Refining a minibinder against a phasin domain-containing protein

The starting design was an 88-residue helical minibinder that rested its first and third helices against a largely helical surface of the target, a phasin domain-containing protein from Rhodobacterales.

Target sequence: MAENATDRTPGLLAEALKPLQSTLLFNPMFKPQVEQFWNVQERILDEAELFARHWFERRHEATRTALDAARTAVSGEPLEPAAAMEAFSEWRRHSAERIAEDGREWFGMMSRCASYASKTEAEAVGEAAEEAVKITNKATKPVQSEPV

Starting binder sequence: SEEEYKKIMLEAIAFQKKANKALKKADDEDDYKEKLKAFIAEAKVLLKEAKEELKEAEEEGDVEKIEILTAVIKMYRQVIFVYKQQLA

This is the structural model for those sequences.
Amino acid sequence: MAENATDRTPGLLAEALKPLQSTLLFNPMFKPQVEQFWNVQERILDEAELFARHWFERRHEATRTALDAARTAVSGEPLEPAAAMEAFSEWRRHSAERIAEDGREWFGMMSRCASYASKTEAEAVGEAAEEAVKITNKATKPVQSEPV
Amino acid sequence: SEEEYKKIMLEAIAFQKKANKALKKADDEDDYKEKLKAFIAEAKVLLKEAKEELKEAEEEGDVEKIEILTAVIKMYRQVIFVYKQQLA
Repeated sequence: MAENATDRTPGLLAEALKPLQSTLLFNPMFKPQVEQFWNVQERILDEAELFARHWFERRHEATRTALDAARTAVSGEPLEPAAAMEAFSEWRRHSAERIAEDGREWFGMMSRCASYASKTEAEAVGEAAEEAVKITNKATKPVQSEPV
Repeated sequence: SEEEYKKIMLEAIAFQKKANKALKKADDEDDYKEKLKAFIAEAKVLLKEAKEELKEAEEEGDVEKIEILTAVIKMYRQVIFVYKQQLA
């Protein structure tokens, strides 16, 4: 189950990037917050790159430790079934730890990406709120207050 | 090999980063559309290459390579679709 989820990770990454790519359908050259739009795009792609690099590093480690486990299992003479089972059990334990780390990193990445979007939205709301306060203050103050 | 699979995935992400940086720097709408056309052409070449590699990976039974190439093909197809819609 967990290994199947790990094997499908490249597909999940591709599906997660589709909404990002689709935002370009709204032609960002004419949006009021063009710079923030491109900054969020860049941060999300940087996160995807980092996750992909770490995912491949963990898969490489899984392969390397599987080979080490195989060598340990055959190191005795004659071959020892108990040693083979112990080596395999250790590899399975380390594999479970790698899968758990994949999951933690995936959720961390998704959380940070959601935060980038929420921060941009909060900044836009804050700017609108500040403008509304300026309009309200101007409407409630007499013009004559300025000469003084 | 793992290094080959890593390269395939990272190149697809790098293409998207390169395209976004160039589109961000477009001078005007005409320049933006010319950049879109150039990146569509590049993505189509990359897509064709990925499909050819996928066929080879299927013949070899390389399950991991199949999964990675399938994901990369989806990424290139989506980018091509989106860029073409912006040109319309």

Binder helix 1 ran along the target from F56 to W38, with its K17 forming salt bridges to target D46 and E49. Helix 3 followed the target from P10 to L25. All structures and changes in binding described here were predicted, not measured. Each candidate was made from, and compared with, the best design so far, called the template.

The first candidate, A71->S/V79->L in helix 3, was predicted to diminish binding. S71 stayed against target P10 and L79 against target Q21, but binder Q16 lost its hydrogen bond to Q21, and binder I68 and M75 lost nonpolar contacts. A new hydrogen bond from binder N20 to target Q41 apparently did not compensate.

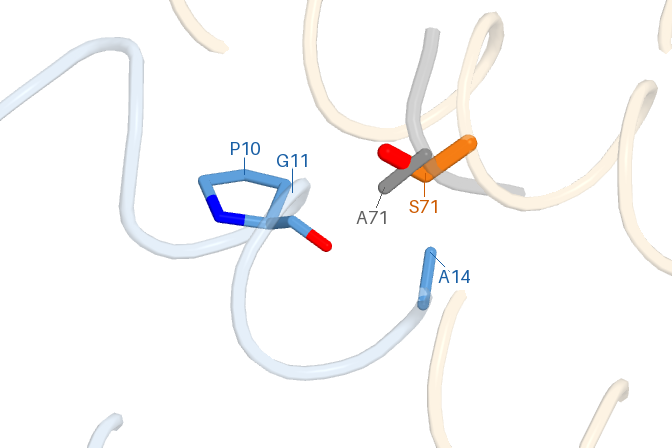
A71->S near target P10, G11 and A14, with the old side chain in gray, the new one in orange and target residues in blue. Only one of the repeated predictions is pictured each time, with dashes for its possible hydrogen bonds; some don't hold up in repeat predictions, and the text doesn't count them.

E3->Y, early in helix 1, was predicted to stabilize the complex. The glutamate had no steady partner, and the tyrosine only grazed target H60. The binder shifted, moving its M9 from target P10 and F56 to L13 and L17, which may have mattered more than the ring's light touch. This candidate became the template.

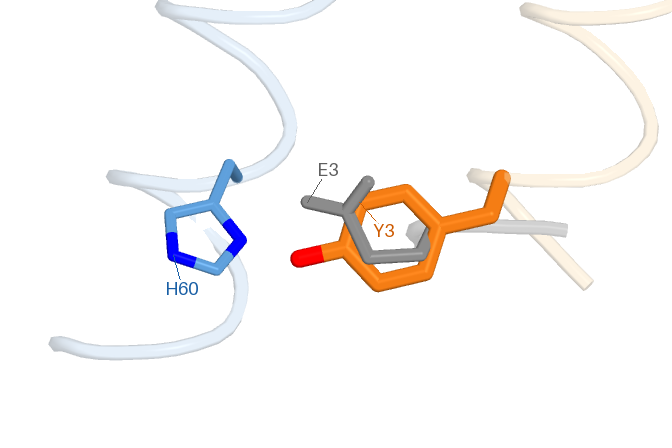
E3->Y beside target H60.

V72->L in helix 3 had a strongly negative predicted effect. Both side chains merely brushed target L17, so the local contacts do not explain it. Elsewhere, binder Y32 left target F30, and binder E64 lost a salt bridge to target R8.

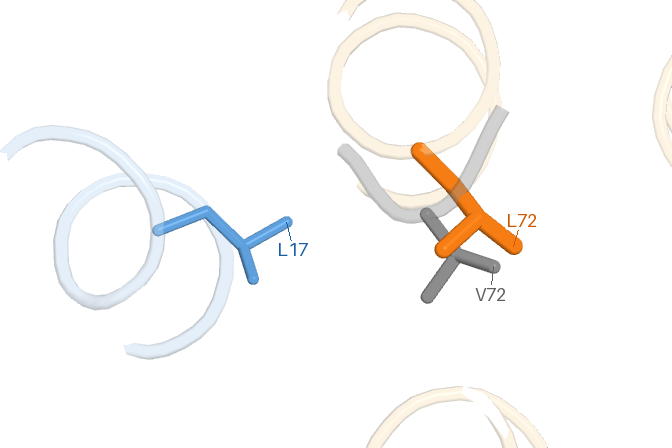
V72->L beside target L17.

E2->L/K6->E in helix 1 was predicted to boost binding. Position 2 gave up a salt bridge to target R8, and the leucine lay against target F56, R59 and H60 in a shifted pose. K6 had sat near the like charge of target R53, whereas E6 hydrogen-bonded to H60 and still touched F56. Better nonpolar packing and relief of repulsion are both plausible causes, and the swaps were carried forward together.

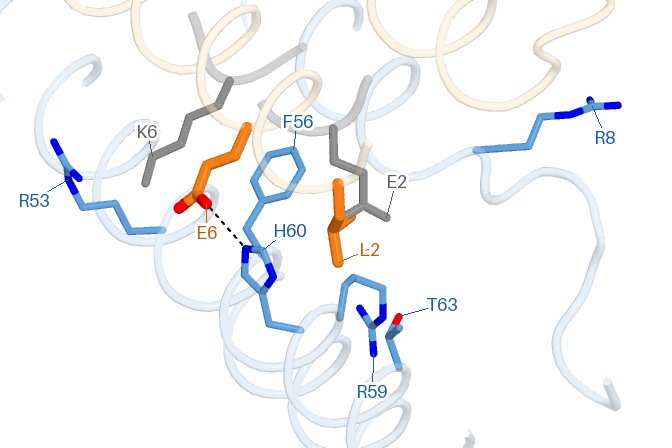
E2->L/K6->E among target R8, R53, F56, R59, H60 and T63.

Q86->M, at the end of helix 3, was predicted to destabilize the complex. The glutamine had rested on target F37 and W38. Methionine kept W38, reached target L20 and made a backbone hydrogen bond with target S22. However, the binder moved, breaking hydrogen bonds from its Q16 to target Q21 and its Y32 to target W38, perhaps outweighing the local gains.

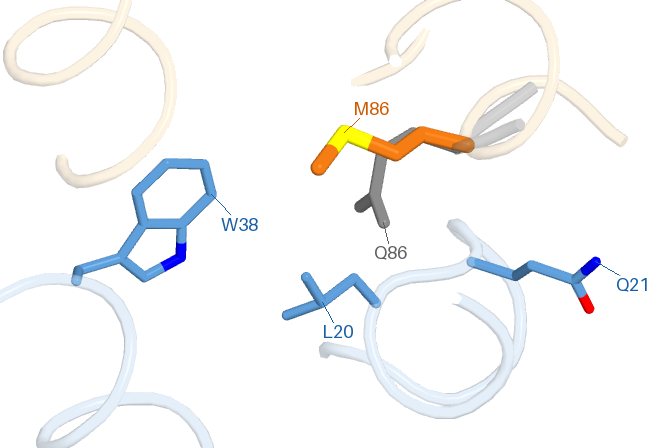
Q86->M near target L20, Q21 and W38, with the old binder laid onto the new pose.

For K24->Q in helix 1, the predicted effect was negative. Glutamine preserved the contact with target W38 but lost the lysine's hydrogen bond to target N39 and salt bridge to target E42, and the pose shifted. A positive charge seems to suit this acidic stretch better than a neutral amide.

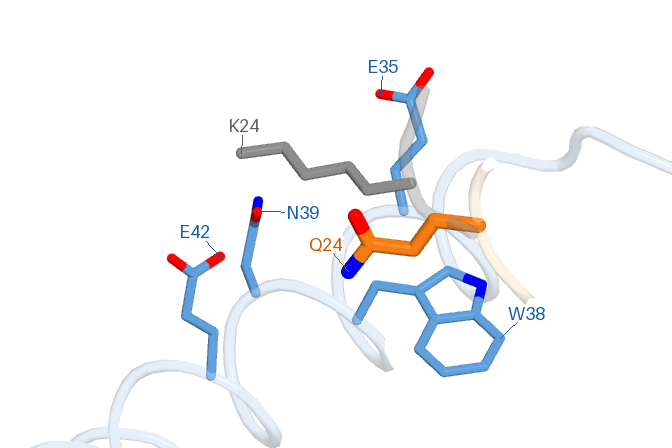
K24->Q near target E35, W38, N39 and E42.

Q85->V in helix 3 was predicted to diminish binding. Glutamine had lain against target L25, while valine met target L17 in an altered pose that lacked the hydrogen bonds from binder Q16 and Y32. Valine is shorter and less suited to a helix, either of which could have contributed.

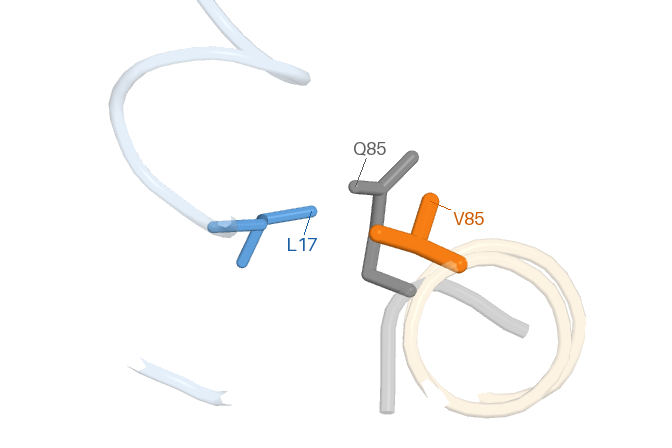
Q85->V near target L17, with the old binder superimposed on the new pose.

E6->K/K74->Q was predicted to destabilize the complex. Restoring lysine at position 6 removed the hydrogen bond to target H60. In helix 3, K74 had touched target A14 and paired with the charge of target E15, but Q74 only skimmed target Q21 as the binder shifted. Each swap cost a polar interaction, so neither can take the blame alone.

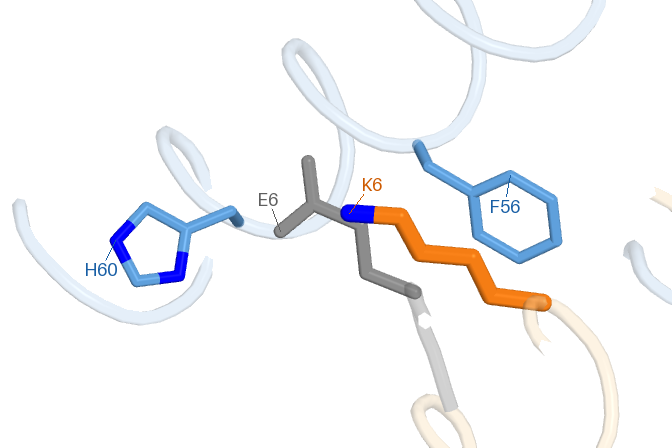
E6->K beside target F56 and H60.

I13->F/N20->D in helix 1 was predicted to diminish binding sharply. I13 had contacted target E49, and N20 target W38, but the candidate could not be placed reliably, leaving no new contacts to read. The ring may have crowded the interface, or the aspartate may have been repelled by nearby target E42.

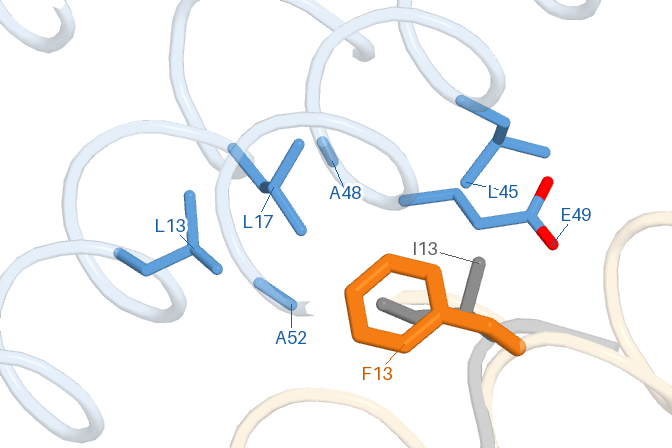
I13->F laid onto the template's pose, among target L13, L17, L45, A48, E49 and A52.

With N20->K/F81->T, the predicted effect was strongly negative. In the template, N20 met target W38, while F81 in helix 3 lightly touched target S22 and L25. Again no dependable pose emerged. Candidates with either charge at position 20 fared badly, which may indicate a preference for a neutral residue, although both carried a second swap.

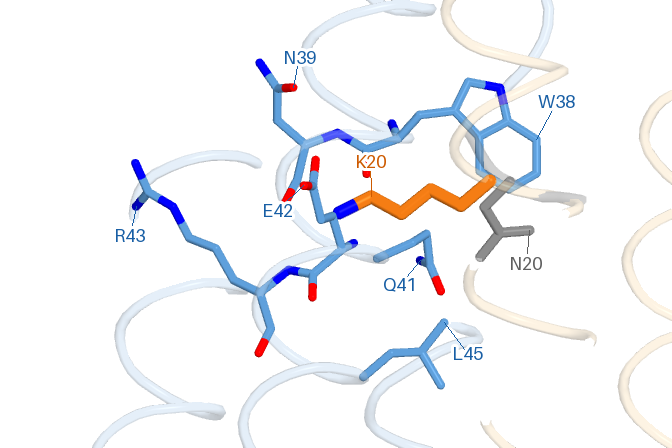
N20->K laid onto the template's pose, among target W38, N39, Q41, E42, R43 and L45.

Q78->W in helix 3 was predicted to destabilize the complex. The glutamine had hydrogen-bonded to target S22 and the backbone of target K18. Tryptophan made neither bond and leaned on target Q21 in a displaced pose. An amide can both donate and accept hydrogen bonds, a role the bulky ring probably could not fill.

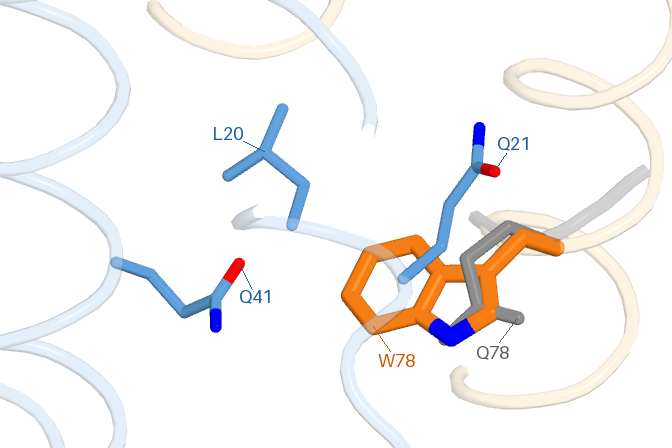
Q78->W near target L20, Q21 and Q41, with the old binder laid onto the new pose.

Y3->T in helix 1 had a negative predicted effect. The tyrosine by now lay against target H60, whereas threonine found no lasting contact, and binder Y32 also came away from target W38. Together with the earlier swap at this position, this suggests that the ring's reach was useful.

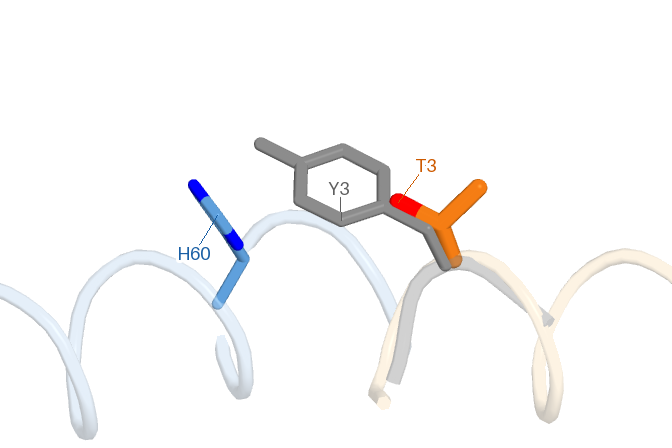
Y3->T beside target H60.

L10->V/Q86->F was predicted to destabilize the complex greatly. In helix 1, the shorter valine lost the leucine's contact with target R53. F86 kept target F37, traded W38 for target L17 and L20, and formed a backbone hydrogen bond with target S22. The binder sat differently altogether, so these contacts likely came at the expense of the established fit.

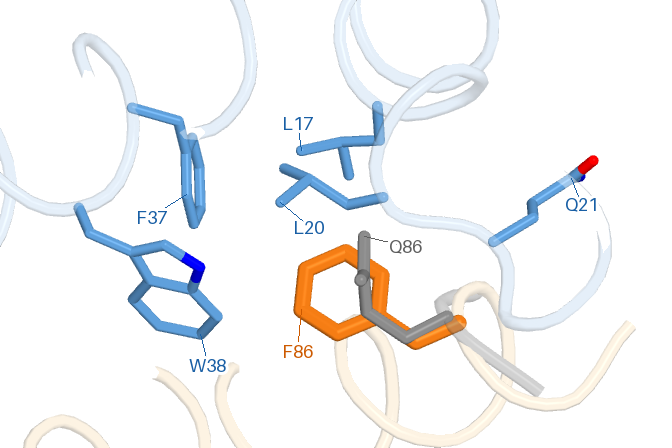
Q86->F near target L17, L20, Q21, F37 and W38, with the old binder superimposed on the new pose.

K17->N, midway along helix 1, was predicted to diminish binding severely. The lysine had stretched across target L45 to form salt bridges with target D46 and E49. With asparagine, the binder's placement became uncertain. The length and charge of lysine probably helped hold the helix in register.

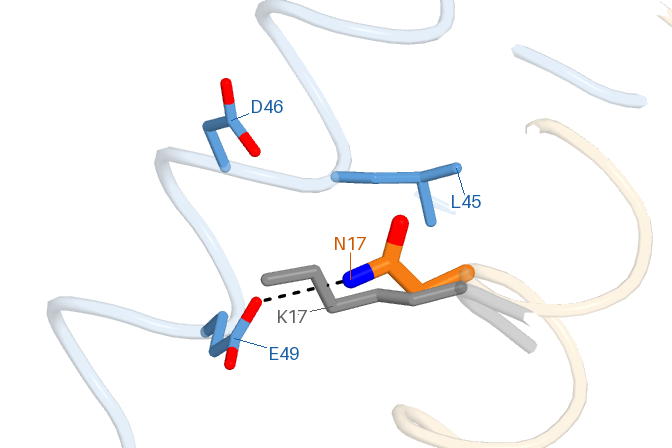
K17->N near target L45, D46 and E49.

For L23->Y in helix 1, the predicted effect was strongly negative. Both residues contacted target W38, but with tyrosine the binder shifted, and its Q16 and Y32 lost their hydrogen bonds to target Q21 and W38. The larger ring may have fitted poorly, though milder setbacks showed the same losses, so these do not explain the size of the drop.

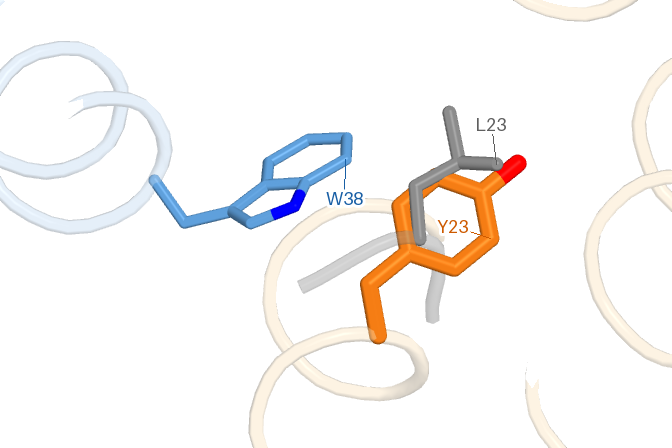
L23->Y beside target W38.

E67->T in helix 3 was predicted to boost binding. The glutamate had touched target R8 and P10 and hydrogen-bonded to the backbone of target G11, while threonine only grazed target D7. Farther along the helix, however, binder F81 and Q85 both gained contact with target F26. A smaller, neutral residue near the acidic D7 may have let the helix settle better, and the swap was kept.

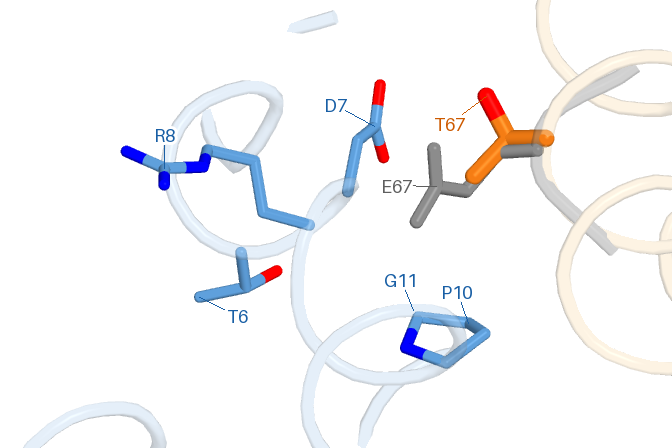
E67->T near target T6, D7, R8, P10 and G11.

The best design overall combined E2->L/E3->Y/K6->E/E67->T. It was predicted to bind far better than the starting design, and its interface was modelled with confidence.

Final binder sequence: SLYEYEKIMLEAIAFQKKANKALKKADDEDDYKEKLKAFIAEAKVLLKEAKEELKEAEEEGDVEKITILTAVIKMYRQVIFVYKQQLA

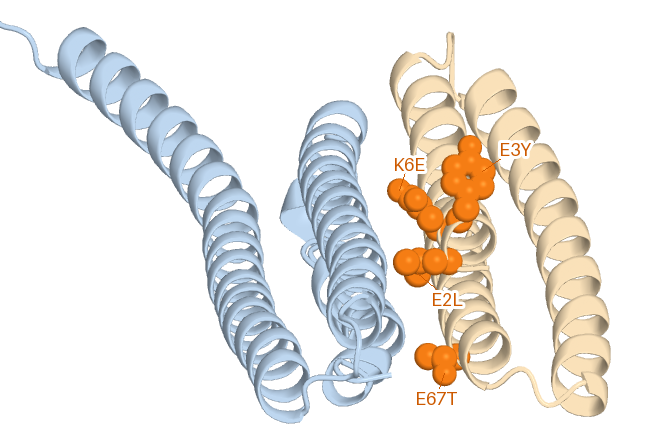
The whole final complex, with the target in pale blue, the binder in pale orange and the side chains that differ from the start as orange spheres.

Against this target, the predictions favor long, positive side chains facing the acidic residues: binder K17 at target D46 and E49, binder K24 at target E42 and, less certainly, binder K74 at target E15. Near target F56 and H60, where arginines lie close by, they favor a ring at binder position 3, and leucine at 2 together with glutamate at 6. Target W38 appears best served by binder L23 and Q86, alongside N20 and Y32. Along helix 3, the predictions favor a small neutral residue at 67, a hydrogen-bonding amide at 78, and F81 and Q85 against target L25 and F26.

They disfavor removing those lysine charges, placing large rings at binder positions 23 or 78, and exchanging the glutamines at 85 and 86 for the nonpolar residues tried. A new local contact was often a poor bargain when the binder moved and gave up hydrogen bonds elsewhere.